The target is a bacterial acylphosphatase, a small enzyme that hydrolyzes acyl phosphates.

Target sequence: MSGARRVRVRGTVQGVFYRQWTADRARALGVSGWVRNDPDGSVEALLEGESSALDVMISEMRRGPDGARVDRLDSEDAAAERTTGFEVRH

The binder is a nanobody, which starts as: QVQLVESGGGLVQAGGSLRLSCAASGFSFSIGTTAWFRRAPGKEREFVAAIIFDDGETFYTDSVKGRFTISRDHAKNTVSLQMNSLRPEDTAVYYCATMLYSSSPPYWGQGTRVTVSA

This is the structural model for those sequences.
Amino acid sequence: MSGARRVRVRGTVQGVFYRQWTADRARALGVSGWVRNDPDGSVEALLEGESSALDVMISEMRRGPDGARVDRLDSEDAAAERTTGFEVRH
Amino acid sequence: QVQLVESGGGLVQAGGSLRLSCAASGFSFSIGTTAWFRRAPGKEREFVAAIIFDDGETFYTDSVKGRFTISRDHAKNTVSLQMNSLRPEDTAVYYCATMLYSSSPPYWGQGTRVTVSA
Repeated sequence: MSGARRVRVRGTVQGVFYRQWTADRARALGVSGWVRNDPDGSVEALLEGESSALDVMISEMRRGPDGARVDRLDSEDAAAERTTGFEVRH
Repeated sequence: QVQLVESGGGLVQAGGSLRLSCAASGFSFSIGTTAWFRRAPGKEREFVAAIIFDDGETFYTDSVKGRFTISRDHAKNTVSLQMNSLRPEDTAVYYCATMLYSSSPPYWGQGTRVTVSA
């Protein structure tokens, strides 16, 4: 079962390699989409894929890499953008 | 150097069981997320199950819930996939992949073949 989720991550999540880390995890799990830094200090992502893989991806993002501190992650169902691969946006 | 080796595949009748194992050298599974994927002939690789690096939380694709169990053995440095009540549609090459917390690219095993006959 495939779907899409929109995610916003808050905390110490910019300047700590969070976007590249996110992309590597997504690619490993077969999750497509994109991730970006927003001006308010948060990280935003679109995740597309099989529902269980998205659950793993979100659990990974809630934990983050060494150096990051995730205070809050909000997730909601989203419209599919039919992305291919996973893009780090700047 | 990190290496992953899968084992435990084989031929089994529907309703039977197999236990796959993923053995690691060069790292500890306790600092990475490990997942099993499978690829049936002519199909793309699909997610099967994962065990998360933090507290060992597990996830399963819907078609295997209640039948497959992923587990991690710290002493043996292995991740296993116990597959019960096997069905012909479970026939595939099964791969383990590990995403270490400190590493960007995942590490993949070579795969182990599972064939489930009717």

Numbering is sequential along each chain and follows no antibody scheme. The target site is mostly helical. One stretch runs from Gln20 to Leu29 and another from Ser52 to Arg63, with Glu50 on a strand and Pro65 and Asp66 in a loop. All structures and effects on binding here come from computational prediction, not laboratory measurement. Each mutant is compared with the parent sequence, meaning the best design so far.

The binder's Tyr101, in CDR3, only grazes the target's Trp21, Arg25 and Gly64 through Asp66. Is predicted binding lower or higher after Y101N? Neither; it is essentially the same, and the parent sequence stays. Asn101 lies against the target's Arg63 and hydrogen bonds to it, while binder residues Ile52, Asp54 and Asp55 lose contacts with that arginine. The gains and losses may cancel.

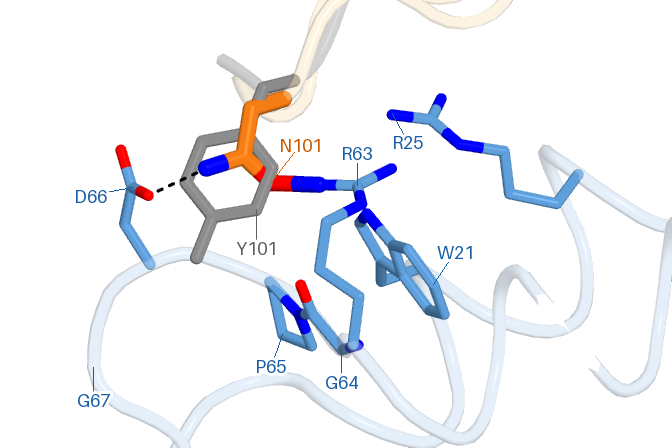
Y101N near target Trp21, Arg25 and Arg63 through Gly67, with the old side chain gray, the new one orange and target residues blue. These views use one predicted model apiece and draw its polar contacts as dashes; the discussion ignores those that don't recur across predictions.

In CDR2, Ala50 rests on the target's Val56, and Asp54 lies against the target's Arg63 in a salt bridge. Is the binder predicted to bind better with A50R and D54G, together with Y101F at the lightly touching tyrosine? No, far worse. The mutant cannot be placed reliably on the target. Crowding by the arginine or loss of the salt bridge could be responsible, but no replacement can be singled out.

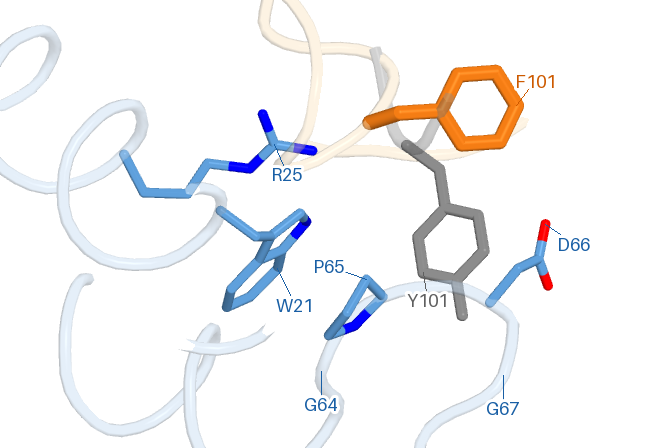
Y101F laid onto the parent's pose, near target Trp21, Arg25 and Gly64 through Gly67.

Ile52, also in CDR2, leans on the target's Arg63. Does I52D reduce the binder's predicted affinity? No, it seems steady, and the replacement is not kept. The binder takes a different pose, however, with Asp52 forming a salt bridge to the target's Arg19. The result therefore says little about how aspartate suits the original site.

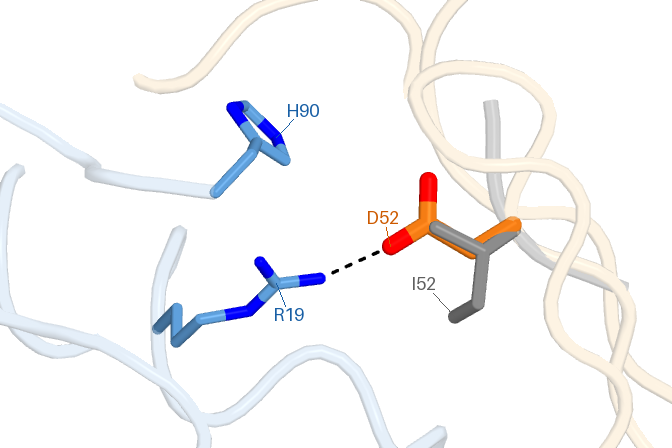
I52D near target Arg19 and His90, with the parent laid onto the mutant's pose.

Phe59 in CDR2 lies across the target's Asp55, Val56 and Ser59. Is F59N good or bad for modelled binding? Very bad, and no convincing complex emerges. A small polar amide probably cannot cover the helix surface around Val56 as the broad nonpolar ring does.

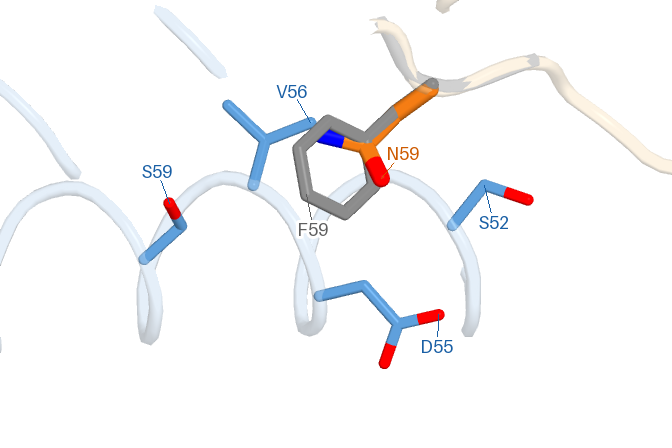
F59N laid onto the parent's pose, by target Ser52, Asp55, Val56 and Ser59.

Pro106 in CDR3 sits against the target's Ala28. If you don't mind the question, does P106W reduce the binder's predicted hold on the target? Yes, the computed hold is greatly reduced, and the binder's position becomes uncertain. Tryptophan may be too bulky here, or the loop may need the rigidity of proline.

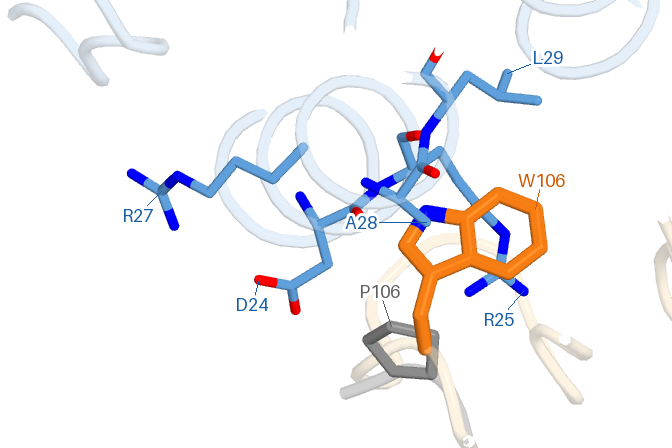
P106W laid onto the parent's pose, by target Asp24, Arg25, Arg27, Ala28 and Leu29.

Return to the binder's Ile52 and its contact with the target's Arg63. If the binder carried I52Y, would its predicted binding get stronger? No, it would weaken sharply, leaving no dependable binding geometry. The larger ring may not fit. Since aspartate does not preserve the original pose either, that arrangement seems to suit a moderately sized nonpolar residue.

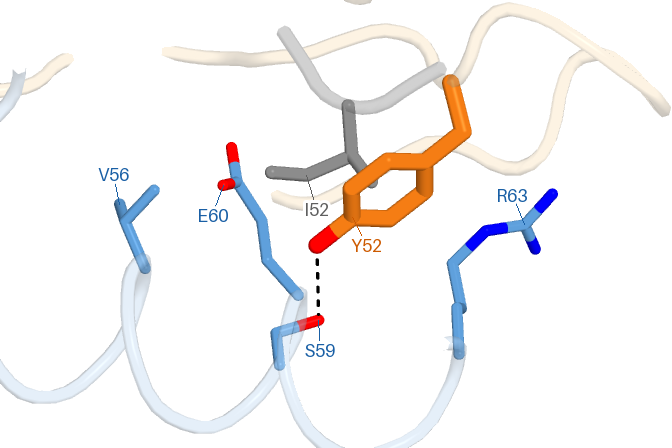
I52Y near target Val56, Ser59, Glu60 and Arg63.

Met99 in CDR3 nestles against the target's Arg25, Ala28 and Leu29. Is computed binding lower or higher after M99Q? Much lower, with no trustworthy pose. Glutamine has a similar length to methionine, so the likely trouble is its polar tip, which would meet alanine, leucine and the hydrocarbon stem of arginine.

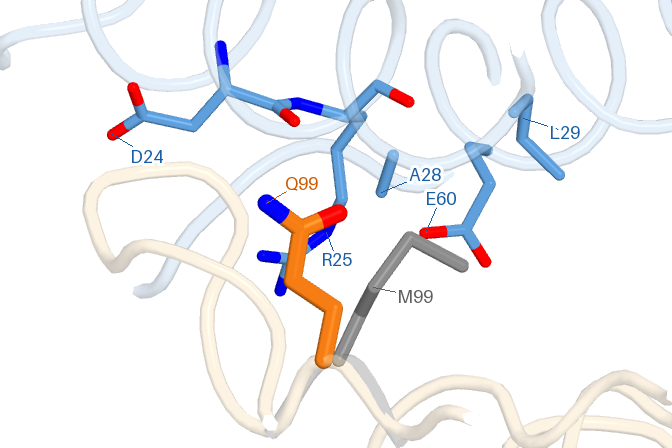
M99Q laid onto the parent's pose, by target Asp24, Arg25, Ala28, Leu29 and Glu60.

Ser104 in CDR3 just brushes the target's Asp24 and Arg25. Is the binder expected to bind better with S104T? No, about the same, so serine stays. Thr104 settles against the target's Asp24, while the binder's Asp54 stops packing against the target's Arg63. An extra methyl group apparently offers little net gain.

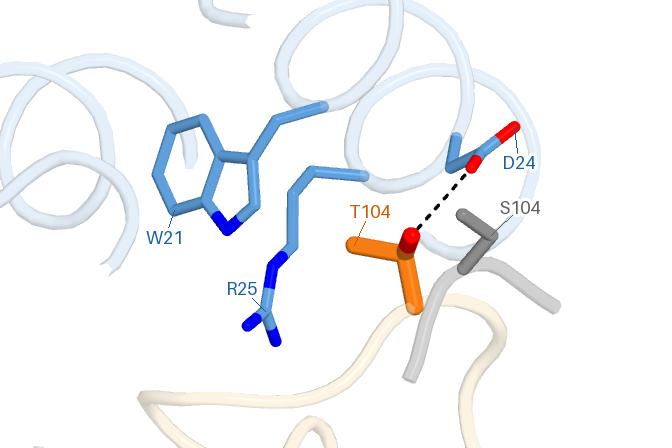
S104T beside target Trp21, Asp24 and Arg25.

The binder's own Asp55, in CDR2, forms a salt bridge with the target's Arg63. Does D55V reduce predicted affinity? No, it seems to increase, and this mutant becomes the parent sequence. Val55 makes no lasting target contact. The binder's Ile52 and Asp54 stop packing against Arg63, while its Tyr101 now lies against that arginine and hydrogen bonds to it. Removing the charge may free Arg63 for a more favorable partnership with CDR3.

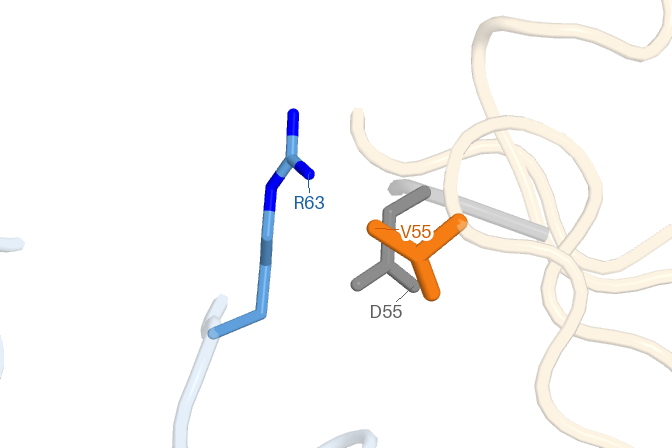
D55V near target Arg63.

Ser102 in CDR3 has only a glancing contact with the target's Asp66. Is S102G good or bad for predicted binding? Neither, and it is not carried forward. Gly102 skims the target's Arg25 and Asp66, and the binder's Thr61 gains a backbone hydrogen bond with the target's Ser52. The serine side chain appears to contribute little.

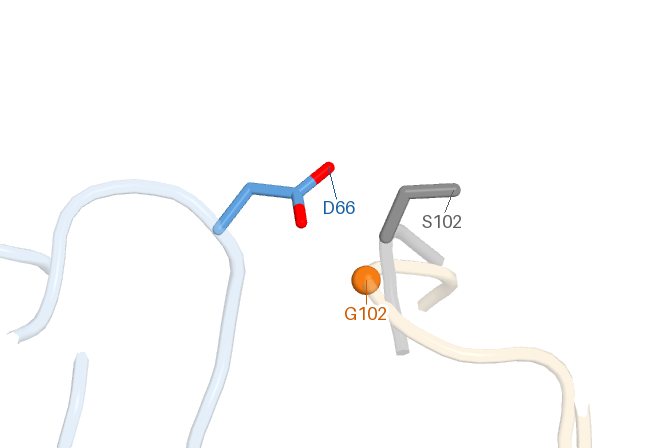
S102G near target Asp66.

In this parent sequence, the binder's Met99 rests on the target's Arg25 and Leu29. May I ask whether M99N loosens the modelled hold on the target? Yes, severely, and the binder finds no well-defined position. Asparagine is polar like glutamine and shorter still, which supports the idea that this patch needs nonpolar cover.

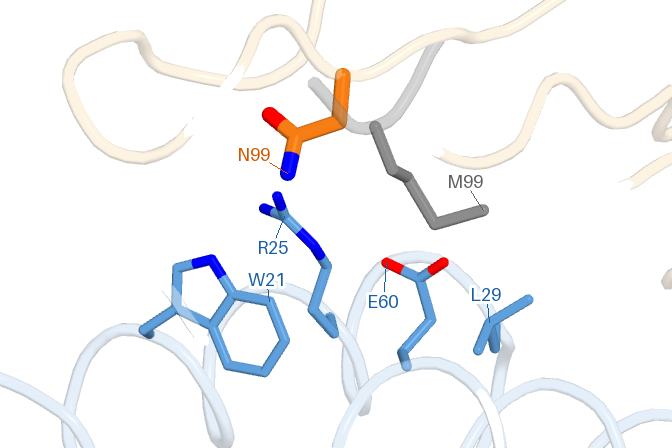
M99N laid onto the parent's pose, by target Trp21, Arg25, Leu29 and Glu60.

Stay with that methionine on the target's Arg25 and Leu29. If the binder carried M99F, would its predicted binding get stronger? Yes, it would, and Phe99 enters the parent sequence. The ring covers the target's Ala28 as well as Arg25 and Leu29. A broad hydrophobic side chain probably matches this surface, consistent with the poor showing of both amides.

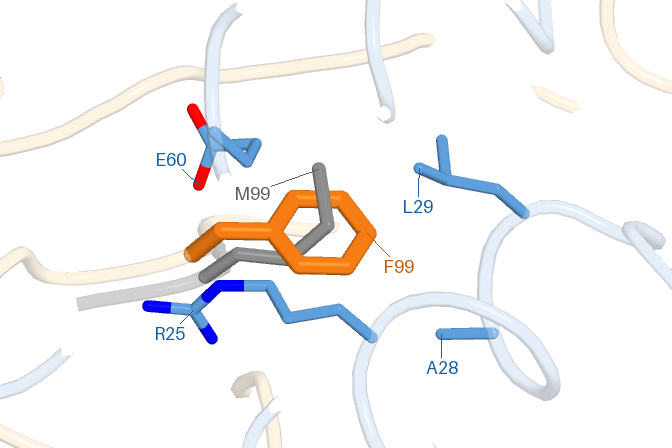
M99F with target Arg25, Ala28, Leu29 and Glu60.

Ile31 in CDR1 has no persistent contact with the target. Is predicted binding lower or higher after I31N? Higher, and the replacement is kept. Asn31 makes no persistent contact either, although the binder's Phe99 gains a backbone hydrogen bond with the target's Arg25. The contacts at position 31 do not explain the gain, which may be indirect.

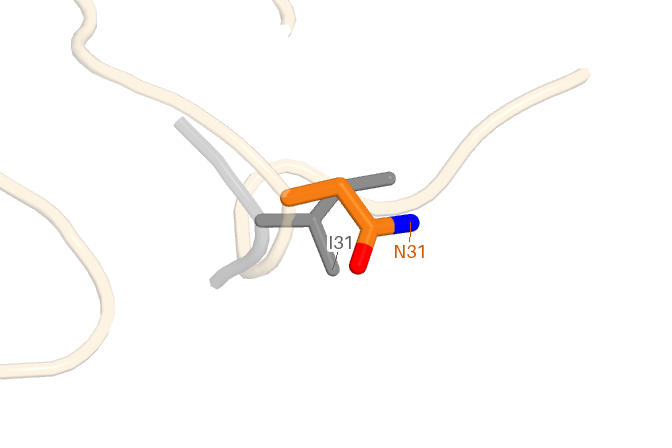
I31N, with no target residue close enough to be drawn.

In CDR3, Ser103 now has a backbone hydrogen bond with the target's Arg25. Ser104 and Pro105 both touch the target's Asp24, with Ser104 also hydrogen bonding to it. Is the binder predicted to bind better with S103R, S104R and P105Q together? Yes, better, and all three join the parent sequence.

Arg103 keeps the backbone bond. Arg104 stretches along the target's Gln20, Trp21 and Asp24, forming a salt bridge with Asp24 and a backbone hydrogen bond with Arg25. Gln105 touches Asp24 and hydrogen bonds to it. Elsewhere, the binder's Phe37 and Phe47 lose contact with the target's Ala28 and Leu29, respectively, and its Asp62 is no longer close to the target's like-charged Glu50. Fuller pairing with Asp24 is a plausible reason for the gain, but the credit belongs to the group.

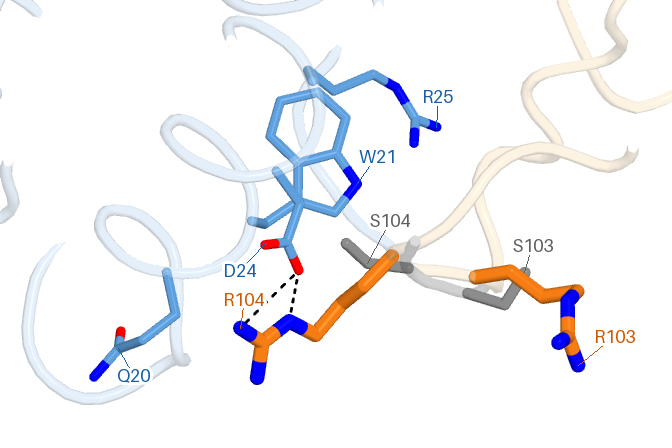
S104R and S103R with target Gln20, Trp21, Asp24 and Arg25.

The binder's Phe59 covers the target's Asp55 and Val56, while its Arg103 and Arg104 make the contacts just described. Do F59L, R103S and R104K together reduce predicted affinity? Yes, it seems to fall steeply, and no reliable pose remains. Leucine may cover less of the helix, and lysine keeps the charge but lacks arginine's flat hydrogen-bonding head. The individual effects cannot be separated.

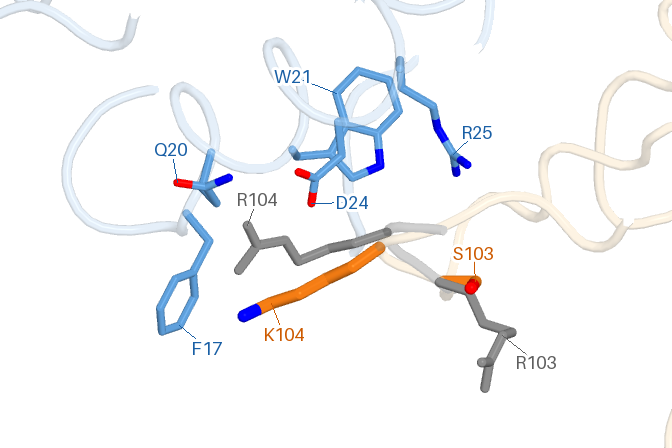
R104K and R103S laid onto the parent's pose, by target Phe17, Gln20, Trp21, Asp24 and Arg25.

Thr33 in CDR1 hydrogen bonds to the target's Glu60. Is T33N good or bad for computed binding? Bad, so threonine stays. Asn33 still makes the hydrogen bond, but the binder's Asp62 comes close to the target's Glu50 again. Repulsion or a poorer fit might contribute, though the contacts give no clear answer.

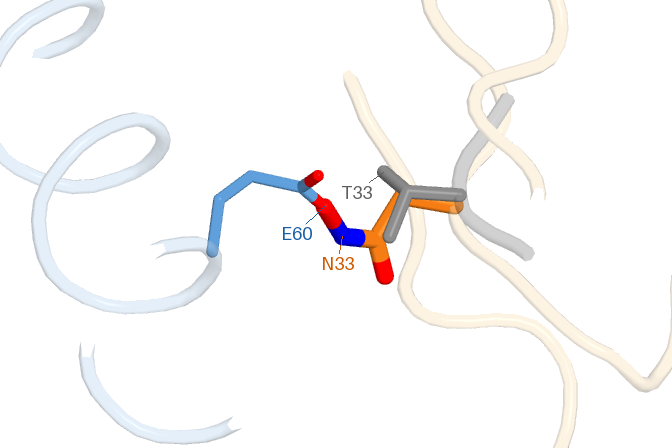
T33N beside target Glu60.

The binder's Arg103 meets the target's Arg25 through a backbone hydrogen bond. Would you say that R103L reduces the predicted hold on the target? No, it is essentially unaffected, and the parent sequence stands. Leu103 has backbone hydrogen bonds with the target's Trp21 and Arg25, suggesting that the side chain matters little here. The binder's Asp62 also approaches the target's Glu50, so that closeness need not be costly.

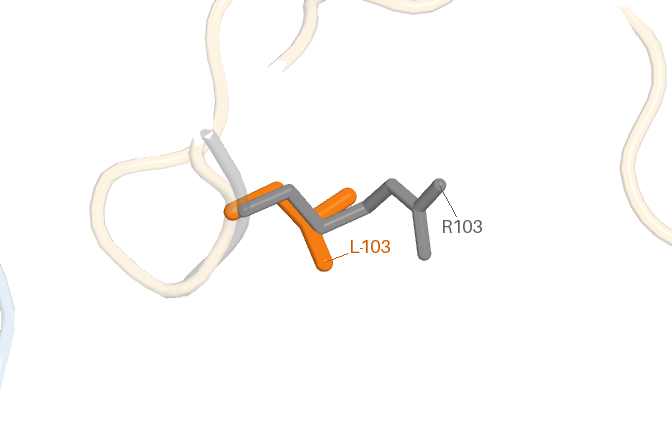
R103L, with no target residue near enough to be shown.

The best design overall carries I31N, D55V, M99F, S103R, S104R and P105Q. It is predicted to bind far better than the starting nanobody, and its interface is modelled with confidence.

Its sequence is: QVQLVESGGGLVQAGGSLRLSCAASGFSFSNGTTAWFRRAPGKEREFVAAIIFDVGETFYTDSVKGRFTISRDHAKNTVSLQMNSLRPEDTAVYYCATFLYSRRQPYWGQGTRVTVSA

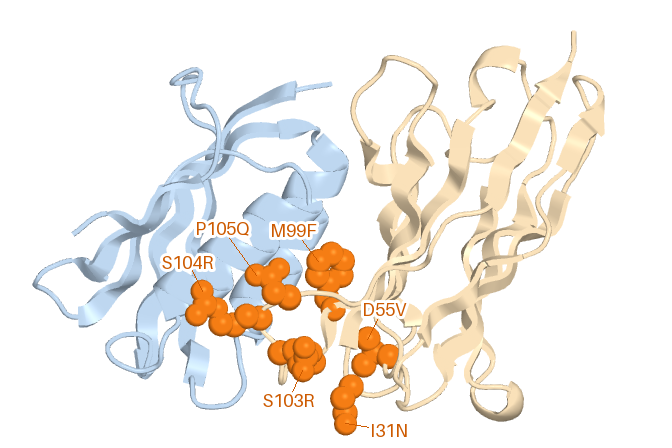
The whole final complex, with the target pale blue, the binder pale orange and side chains that differ from the start as orange spheres.

The predictions favor a binder that covers the nonpolar patches on both helices. Position 99 needs a hydrophobic side chain over the target's Arg25, Ala28 and Leu29, with phenylalanine the best of those tried, and the binder's Pro106 and framework Phe37 share that patch. On the other helix, the binder's aromatic Phe59 and framework Phe47 cover the surface around the target's Val56.

Around these patches, the favored design supplies polar partners: Arg104 and Gln105 for the target's Asp24, Thr33 for its Glu60, Thr61 for its Glu50 and Arg45 for the backbone of its Ala28. CDR3 adds backbone hydrogen bonds with the target's Arg25 and Asp66, and sets Tyr101 against its Arg63. Binder positions 101, 102 and 103 tolerate the single replacements tried, while Asn31 and Val55 are favored without steady target contacts of their own.

The predictions argue against polar amides at binder positions 59 and 99, the bulky rings of tyrosine at 52 and tryptophan at 106, and asparagine in place of Thr33, even though it preserves the hydrogen bond.